# Designing a minibinder for a Thalassospira tail protein

The target is a tail protein from Thalassospira, or possibly one domain of it.

Target sequence: MALKSPLPYGTDKTLDKITVRRPLSGDLRGVKLTQLAELDTNVLFILLPRITMPAINESHVQQLDARDALAIMQEISVNFFTE

Starting binder sequence: SSENPAEGLSEEELEELIAIIKRQLKKNEALIEELEALVEAEGEGEEGEESEEMREDVISMYHGNSRILRSLQRILERKRRRRRQ

Here is the predicted structure of the unmutated complex.
């Protein structure tokens, strides 16, 4: 998934895109399905460290542009609730 | 990846999720209409282009939510049929 706002990563790198895999049941620890359906972006702080490539931490999640965060949340929700 | 986790939910839980998605669709529709009006009012230029881009993003969300709704409704209908057998 391409980011509208490149994300600082490490000392001298930026990410132009992030790959988000489909969550497995273990990845959903602490996540309610209603949060996914409501696109509650607080879920990203729990999920993204578990399911992104390259892996991002909570500090990176905090720096995501709001439009990128919503797009990522929508992709996760669609992938989870559909085939 | 062919298994949908929602298959394991109760009928009541599925109904709750469906209600949430229907509310999200109504919000998407209202926002699309507001952004359409903004695009017309702002015309060509940077502000109009930003509003149109945002409108396109919300349309994409609407389509995603529609897919989710159909999936959940299909699962719920299937569970209701099994219960009646």
């Amino acid at each position: 998934m391409a980011l509208k706002s490149p994300l600082p990563y490490g000392t001298d790198k930026t990410l132009d895109k992030i790959t988000v895999r489909r969550p497995l049941s273990g990845d959903l620890r602490g996540v309610k399905l209603t949060q996914l359906a409501e696109l509650d972006t607080n879920v990203l702080f729990i999920l993204l460290p578990r399911i992104t490539m390259p892996a991002i931490n909570e500090s990176h999640v905090q720096q995501l542009d709001a439009r990128d965060a919503l797009a990522i949340m929508q992709e996760i929700s669609v992938n989870f609730f559909t085939e | 990846s062919s298994e949908n986790p929602a298959e394991g939910l109760s009928e009541e839980e599925l109904e709750e999720l469906i209600a949430i998605i229907k509310r999200q669709l109504k919000k998407n529709e209202a926002l699309i209409e507001e952004l359409e009006a903004l695009v017309e009012a702002e015309g060509e230029g940077e502000e109009g282009e930003e509003s149109e881009e945002m409108r396109e993003d919300v349309i994409s969300m609407y389509h995603g939510n529609s897919r989710i709704l159909r999936s959940l409704q299909r699962i719920l209908e299937r569970k209701r049929r099994r219960r009646r057998q």

All structures here are computed, and so is every verdict on whether a change strengthens, weakens or preserves binding; nothing is measured.

## 1. Ile20→Thr/Gly64→Ile

Ile20, in the binder's first helix, lies against the target's Thr34, Ala37 and Glu38, while Gly64, in its second helix, grazes the target's Gln74 and Val78. How does Ile20→Thr/Gly64→Ile compare with the starting design?

It ranks far worse, so the start remains the parent sequence, the best design to date and the basis for further changes. No reliable binding arrangement emerges. Threonine may give up useful nonpolar surface, or isoleucine may crowd a spot where glycine fits.

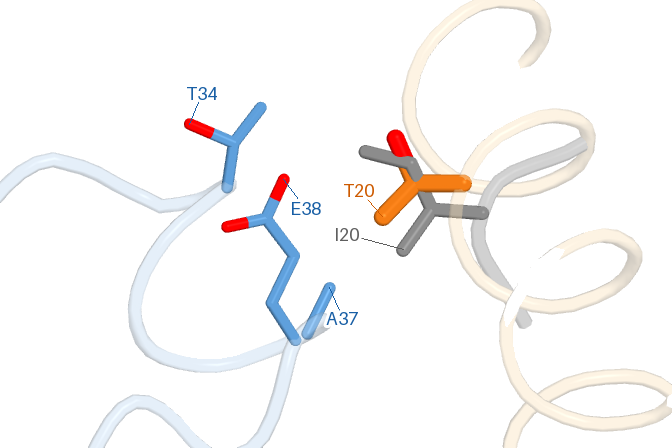
Ile20→Thr beside the target's Thr34, Ala37 and Glu38, with the old side chain in gray, the new one in orange and target residues in blue. In every panel, a dashed line is a polar contact in that particular model; a bond that most other predictions lack is treated as absent in the text.

## 2. Asp57→Glu

Asp57, in the binder's second helix, forms a salt bridge with the target's Arg67. What happens when Asp57→Glu lengthens this acid by one carbon?

The variant ranks better and becomes the parent sequence. Glu57 bridges to the target's Lys4 as well as Arg67, and the binder's Glu50 also pairs with that arginine, although binder Glu3 loses a hydrogen bond to target Arg22. The extra reach probably lets one carboxylate serve two positive groups.

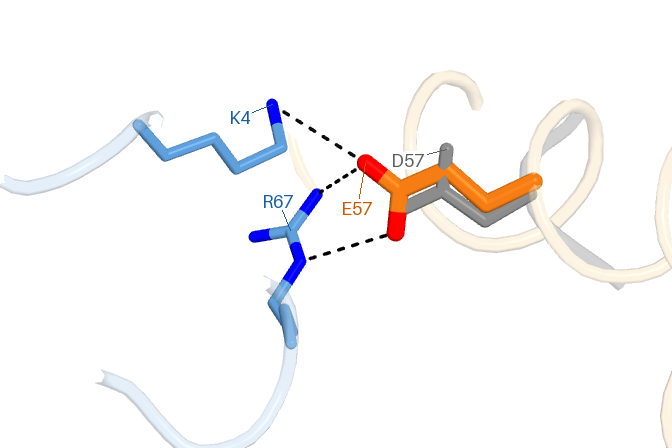
Asp57→Glu with the target's Lys4 and Arg67.

## 3. Met54→Leu/Gly64→Asp

In the binder's second helix, Met54 rests against the target's Arg67, and Gly64 only brushes its Gln74 and Val78. How does Met54→Leu/Gly64→Asp fare?

It ranks lower and is dropped. Leu54 has no lasting contact, while Asp64 presses against Gln74 and Val78. Binder Asn65 takes over from Met61 in hydrogen bonding to Gln74, and binder Glu50 loses its salt bridge, while the binder's opening loop gains contacts. A charge beside nonpolar Val78 may be costly, though the two changes are not separated.

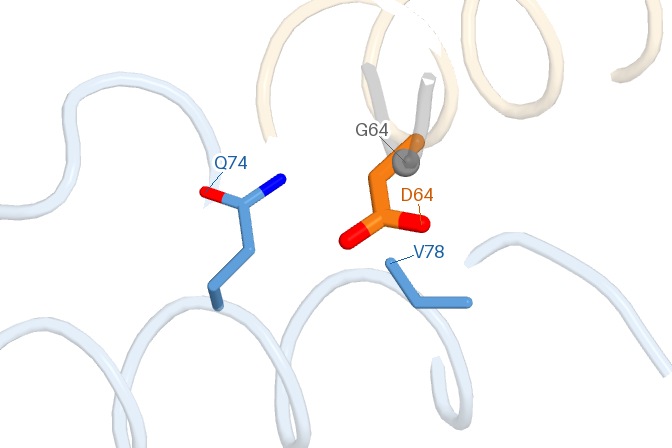
Gly64→Asp with the target's Gln74 and Val78.

## 4. Leu9→Phe

Leu9, in the binder's opening loop, nestles against the target's Leu33. What does the larger aromatic side chain of Leu9→Phe do?

It brings a large predicted loss, and leucine stays. Phe9 reaches both Leu33 and Phe80 of the target, but the binder's Leu17 loses touch with Leu33 and its Glu50 loses a salt bridge. The ring plausibly disturbs a hydrophobic cluster that already fits, so an added contact need not mean a better interface.

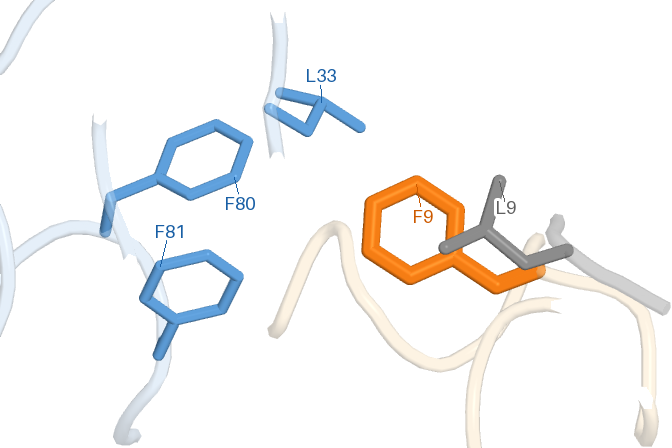
Leu9→Phe with the target's Leu33, Phe80 and Phe81.

## 5. Leu17→His/Arg67→Tyr

The binder's Leu17, in the first helix, meets the target's Leu33 and Thr34. The binder's own Arg67, in the second helix, skims the target's Val78 and Thr82. Where does Leu17→His/Arg67→Tyr rank?

Far below the parent sequence, which is kept. The complex cannot be modelled with confidence. Polar histidine seems a poor partner for Leu33, but the tyrosine could also be responsible.

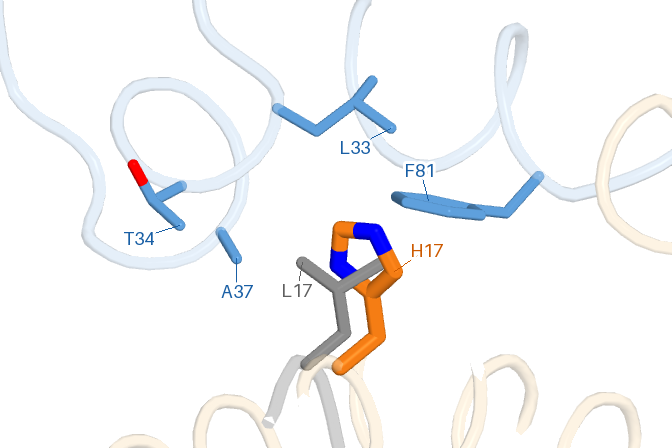
Leu17→His with the target's Leu33, Thr34, Ala37 and Phe81.

## 6. Glu16→Val

Glu16, in the binder's first helix, leans on the target's Thr34. What is the effect of Glu16→Val?

The change is predicted to be very harmful and is discarded. Val16 hardly reaches Thr34, and farther away the binder's Glu50, Glu53 and Met61 each lose a polar interaction. Valine is shorter and less favorable in a helix, which might shift the binder enough to loosen those distant contacts.

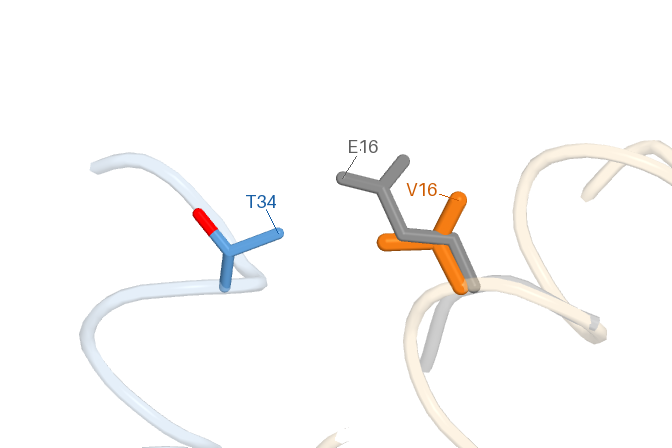
Glu16→Val with the target's Thr34.

## 7. Asn28→Phe

Asn28, in the binder's first helix, has no persistent contact with the target. How does Asn28→Phe turn out?

It ranks much worse, so asparagine remains. The variant has no dependable position on the target. The contacts do not explain this, although a bulky ring could interfere with the binder's own fold.

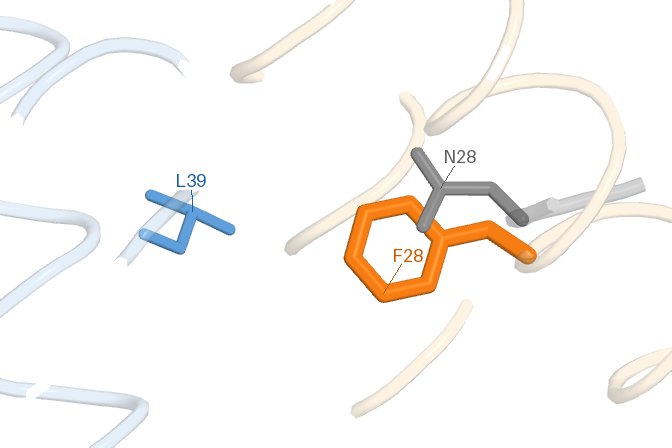
Asn28→Phe with the target's Leu39.

## 8. Asn4→Ser/Met54→Leu

The binder's loop residue Asn4 hydrogen bonds to the backbone of the target's Phe81, and its Met54 lies against the target's Arg67. What comes of Asn4→Ser/Met54→Leu?

A predicted gain, and both changes enter the parent sequence. Ser4 hydrogen bonds to the backbone of both Phe80 and Phe81 and touches the target's last residue, Glu83, which now pairs with the binder's Arg74 and Arg78. Leu54 again makes no lasting contact, and binder Glu50 loses its salt bridge. A compact serine may let the target's end settle closer, but neither change is tested alone.

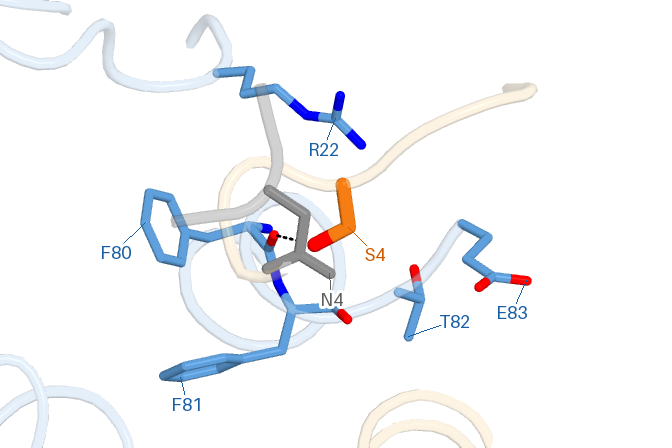
Asn4→Ser with the target's Arg22, Phe80, Phe81, Thr82 and Glu83.

## 9. Glu3→Phe/Ser60→Asp

Glu3, in the binder's loop, has a backbone hydrogen bond to the target's Arg22, and Ser60, in the second helix, grazes the target's Gln74. How does Glu3→Phe/Ser60→Asp compare?

It ranks far lower and is set aside. No convincing complex is predicted. Removing an acid near Arg22 or adding one at the interface's edge could each be unfavorable, and the cause stays unresolved.

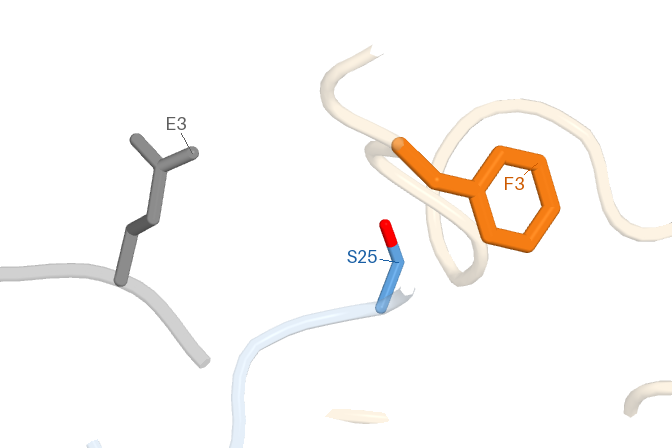
Glu3→Phe with the target's Ser25, the variant being overlaid on the parent sequence's pose.

## 10. Ile21→Val/Glu57→Lys

Ile21, in the binder's first helix, covers the target's Ala37, and binder Glu57 pairs with the target's Arg67. What follows from Ile21→Val/Glu57→Lys?

The pair is predicted to be very harmful, and the parent sequence stands. Val21 scarcely reaches Ala37, Lys57 merely brushes Arg67, and the salt bridges to target Glu83 disappear. Lysine probably meets repulsion in this positive patch, while the shorter valine may add to the loss.

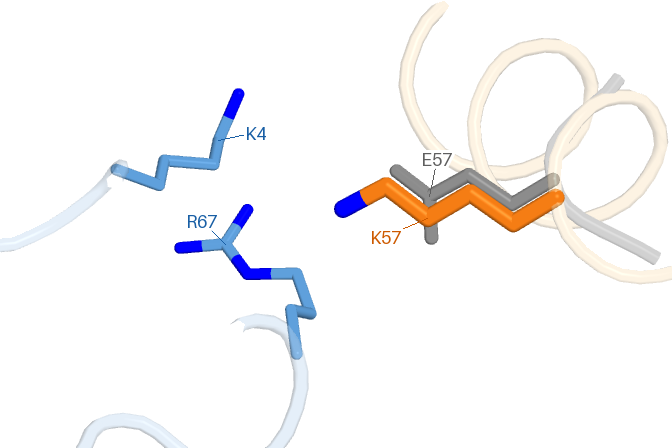
Glu57→Lys with the target's Lys4 and Arg67.

## 11. Ser71→Tyr/Arg78→Gly

In the binder's second helix, Ser71 hydrogen bonds to the backbone of the target's Phe81 and Glu83, and Arg78 forms a salt bridge with Glu83. How does Ser71→Tyr/Arg78→Gly perform?

It ranks far worse and is not kept. The binder's placement becomes uncertain. Tyrosine is probably too large to reproduce serine's close hydrogen bonds, while glycine removes a charge and tends to weaken helices; either could suffice.

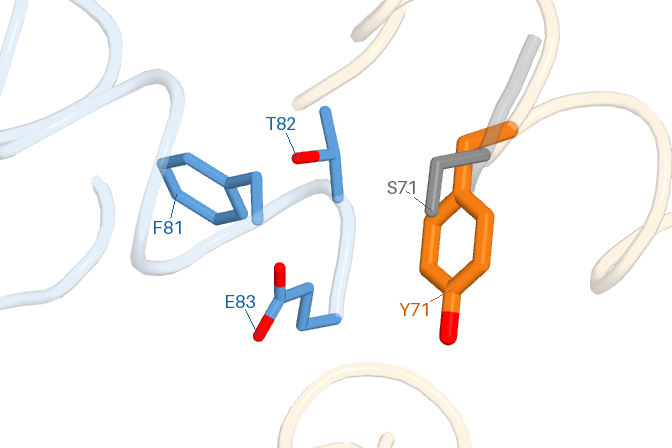
Ser71→Tyr with the target's Phe81, Thr82 and Glu83.

## 12. Ile21→Val/Arg78→Met

The binder's Ile21 sits against the target's Ala37, and its Arg78 pairs with the target's Glu83. What is the result of Ile21→Val/Arg78→Met?

The predicted loss is large, and both original residues stay. No trustworthy complex forms in the prediction. Methionine is long but cannot make a salt bridge, and valine offers less surface to Ala37. Each position has now appeared in two losing pairs, which suggests that they matter without proving it.

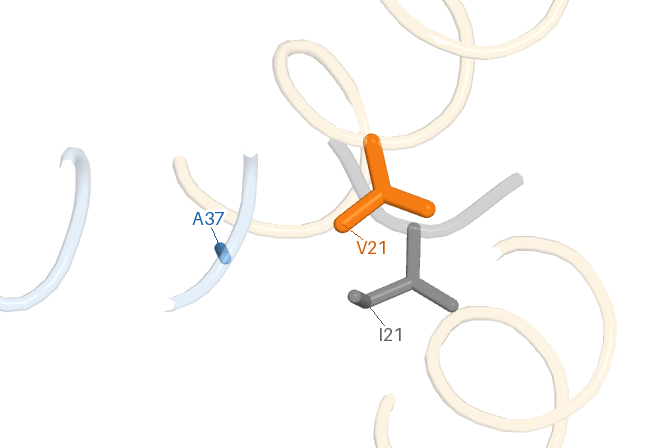
Ile21→Val with the target's Ala37.

## 13. Leu9→Met/Gly64→Ile

The binder's Leu9 touches the target's Leu33, and its Gly64 lies just within reach of the target's Gln74 and Val78. Where does Leu9→Met/Gly64→Ile land?

It ranks much lower, leaving the parent sequence unchanged. Again the binder cannot be placed reliably. Every variant with a side chain at position 64 has lost, consistent with limited room there. Each carries a second change, however, and Leu9 has already proved sensitive.

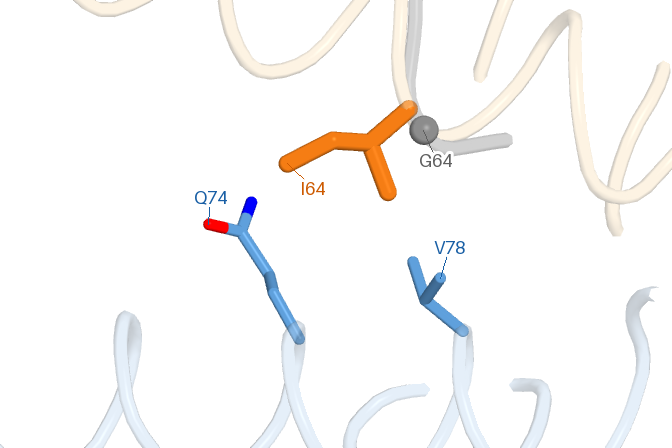
Gly64→Ile with the target's Gln74 and Val78.

## 14. Gln24→Met/Arg84→Ala

Gln24, in the binder's first helix, hydrogen bonds to the backbone of the target's Glu38. Arg84, near the binder's end, has no regular target contact. How does Gln24→Met/Arg84→Ala rank?

Worse than the parent sequence, so it is dropped. Met24 lies against the target's Glu38 and Leu39, Ala84 stays out of contact, and the binder's Arg74 and Arg78 lose their bridges to target Glu83. Nonpolar contact may be a poor substitute for the lost hydrogen bond.

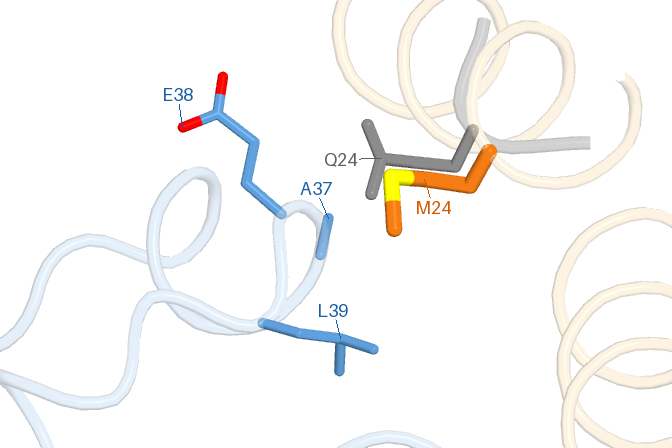
Gln24→Met with the target's Ala37, Glu38 and Leu39.

## 15. Glu53→Ala

Glu53, in the binder's second helix, forms salt bridges with the target's Lys4 and Arg67. What does Glu53→Ala do?

The change is predicted to be harmful, and glutamate is retained. Ala53 has no lasting target contact, and the binder's Glu57 also loses its bridge to Arg67. The two acids appear to work together, with Glu53 perhaps holding the flexible arginine where Glu57 can reach it.

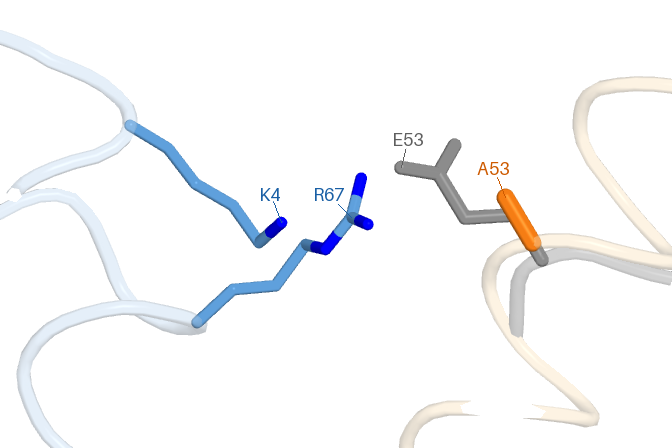
Glu53→Ala with the target's Lys4 and Arg67.

## 16. Glu3→Ala/Ser71→Ala

The binder's Glu3 has a backbone hydrogen bond to the target's Arg22, and its Ser71 hydrogen bonds to the backbone of the target's Phe81 and Glu83. What happens with Glu3→Ala/Ser71→Ala?

The variant ranks far worse and is discarded. Ala3 only skims Arg22 and Glu83, and Ala71 rests against the target's Thr82 without hydrogen bonding. Binder Ser4 loses its bond to target Phe80, and binder Arg74 its salt bridge. Small size alone may not suffice at position 71 without the hydroxyl, though the change at position 3 could share the blame.

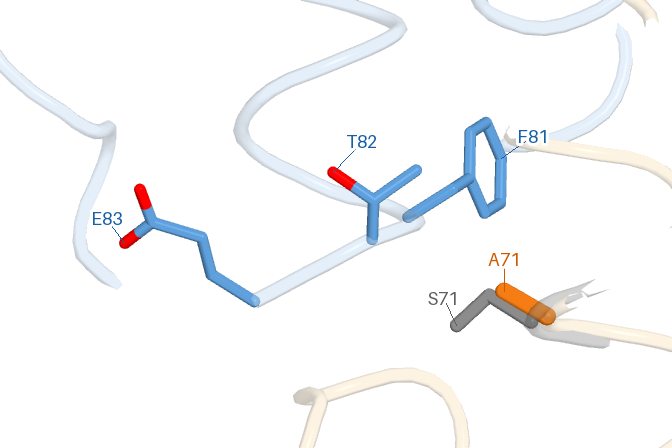
Ser71→Ala with the target's Phe81, Thr82 and Glu83.

## 17. Gln24→Asn/Arg84→Ala

The binder's Gln24 hydrogen bonds to the backbone of the target's Glu38, while its Arg84 remains away from the interface. How does Gln24→Asn/Arg84→Ala fare?

It ranks higher and becomes the parent sequence. Asn24 hydrogen bonds to the backbone of the target's Ala37 instead, and Ala84 has no lasting contact. Variant 14 differs only at position 24, so asparagine is favored over methionine there, probably because its short amide suits the target's backbone. Ala84's share of the gain over the previous parent is unknown.

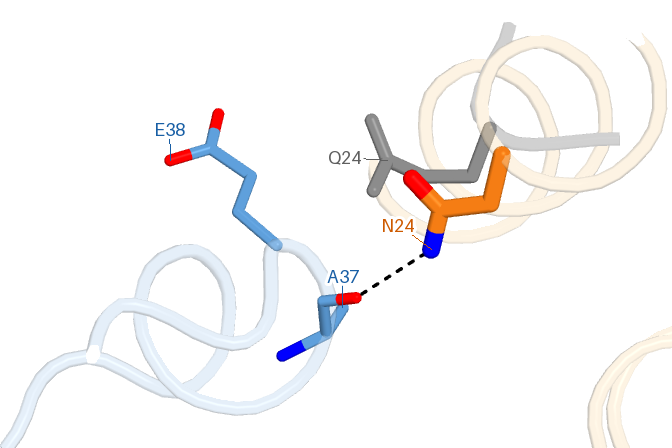
Gln24→Asn with the target's Ala37 and Glu38.

## 18. Arg67→Ile

The binder's Arg67 makes only glancing contact with the target's Val78 and Thr82. What is the effect of Arg67→Ile?

It brings a large predicted loss, so arginine stays. Ile67 settles against Thr82, but binder Met61 loses its close fit with target Gln74, and binder Arg74 its bridge to target Glu83. Together with the tyrosine in variant 5, this hints that a flexible, charged side chain suits this edge better than a stiffer, more hydrophobic one.

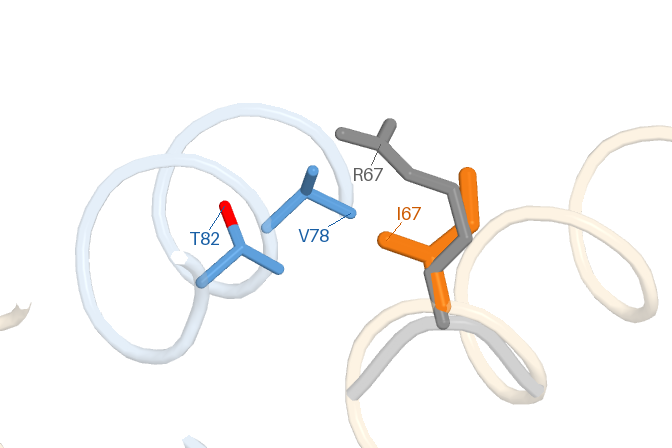
The binder's Arg67→Ile with the target's Val78 and Thr82.

## The best design and what the target favors

The best design carries Asn4→Ser/Gln24→Asn/Met54→Leu/Asp57→Glu/Arg84→Ala. It ranks far better than the start, and its interface is predicted with confidence.

Final binder sequence: SSESPAEGLSEEELEELIAIIKRNLKKNEALIEELEALVEAEGEGEEGEESEELREEVISMYHGNSRILRSLQRILERKRRRRAQ

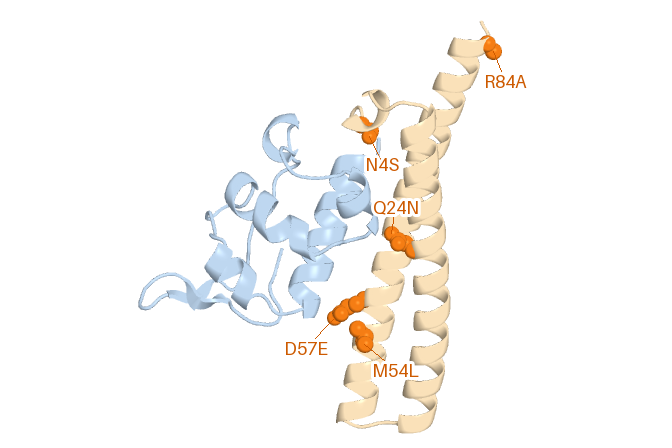
The whole final complex, with the target in pale blue, the binder in pale orange and side chains that differ from the start as orange spheres.

The predictions favor aliphatic side chains at binder positions 9, 17, 20 and 21, covering the target's Leu33, Thr34 and Ala37. Binder Glu16 adds contact with Thr34, and a short amide at position 24 bonds to Ala37's backbone. The binder's Met61 and Ile68, never varied, cover the target's Gln74, Ser77, Val78 and Phe81.

Two polar regions complete the modelled interface. The target's Lys4 and Arg67 favor glutamates at binder positions 53 and 57, supported by Glu50. The target's end, from Phe80 to Glu83, appears to favor small hydrogen-bonding serines at binder positions 4 and 71, with arginines at 74 and 78 to meet Glu83.

The predictions argue against aromatic rings at binder positions 9 and 28, valine at 16, methionine at 24, isoleucine at 67 and removal of the acid at 53. Less firmly, because the evidence comes from paired changes, they discourage enlarging the binder's Gly64, shortening its Ile21, reversing the charge at 57, or replacing its Glu3, Ser71 or Arg78.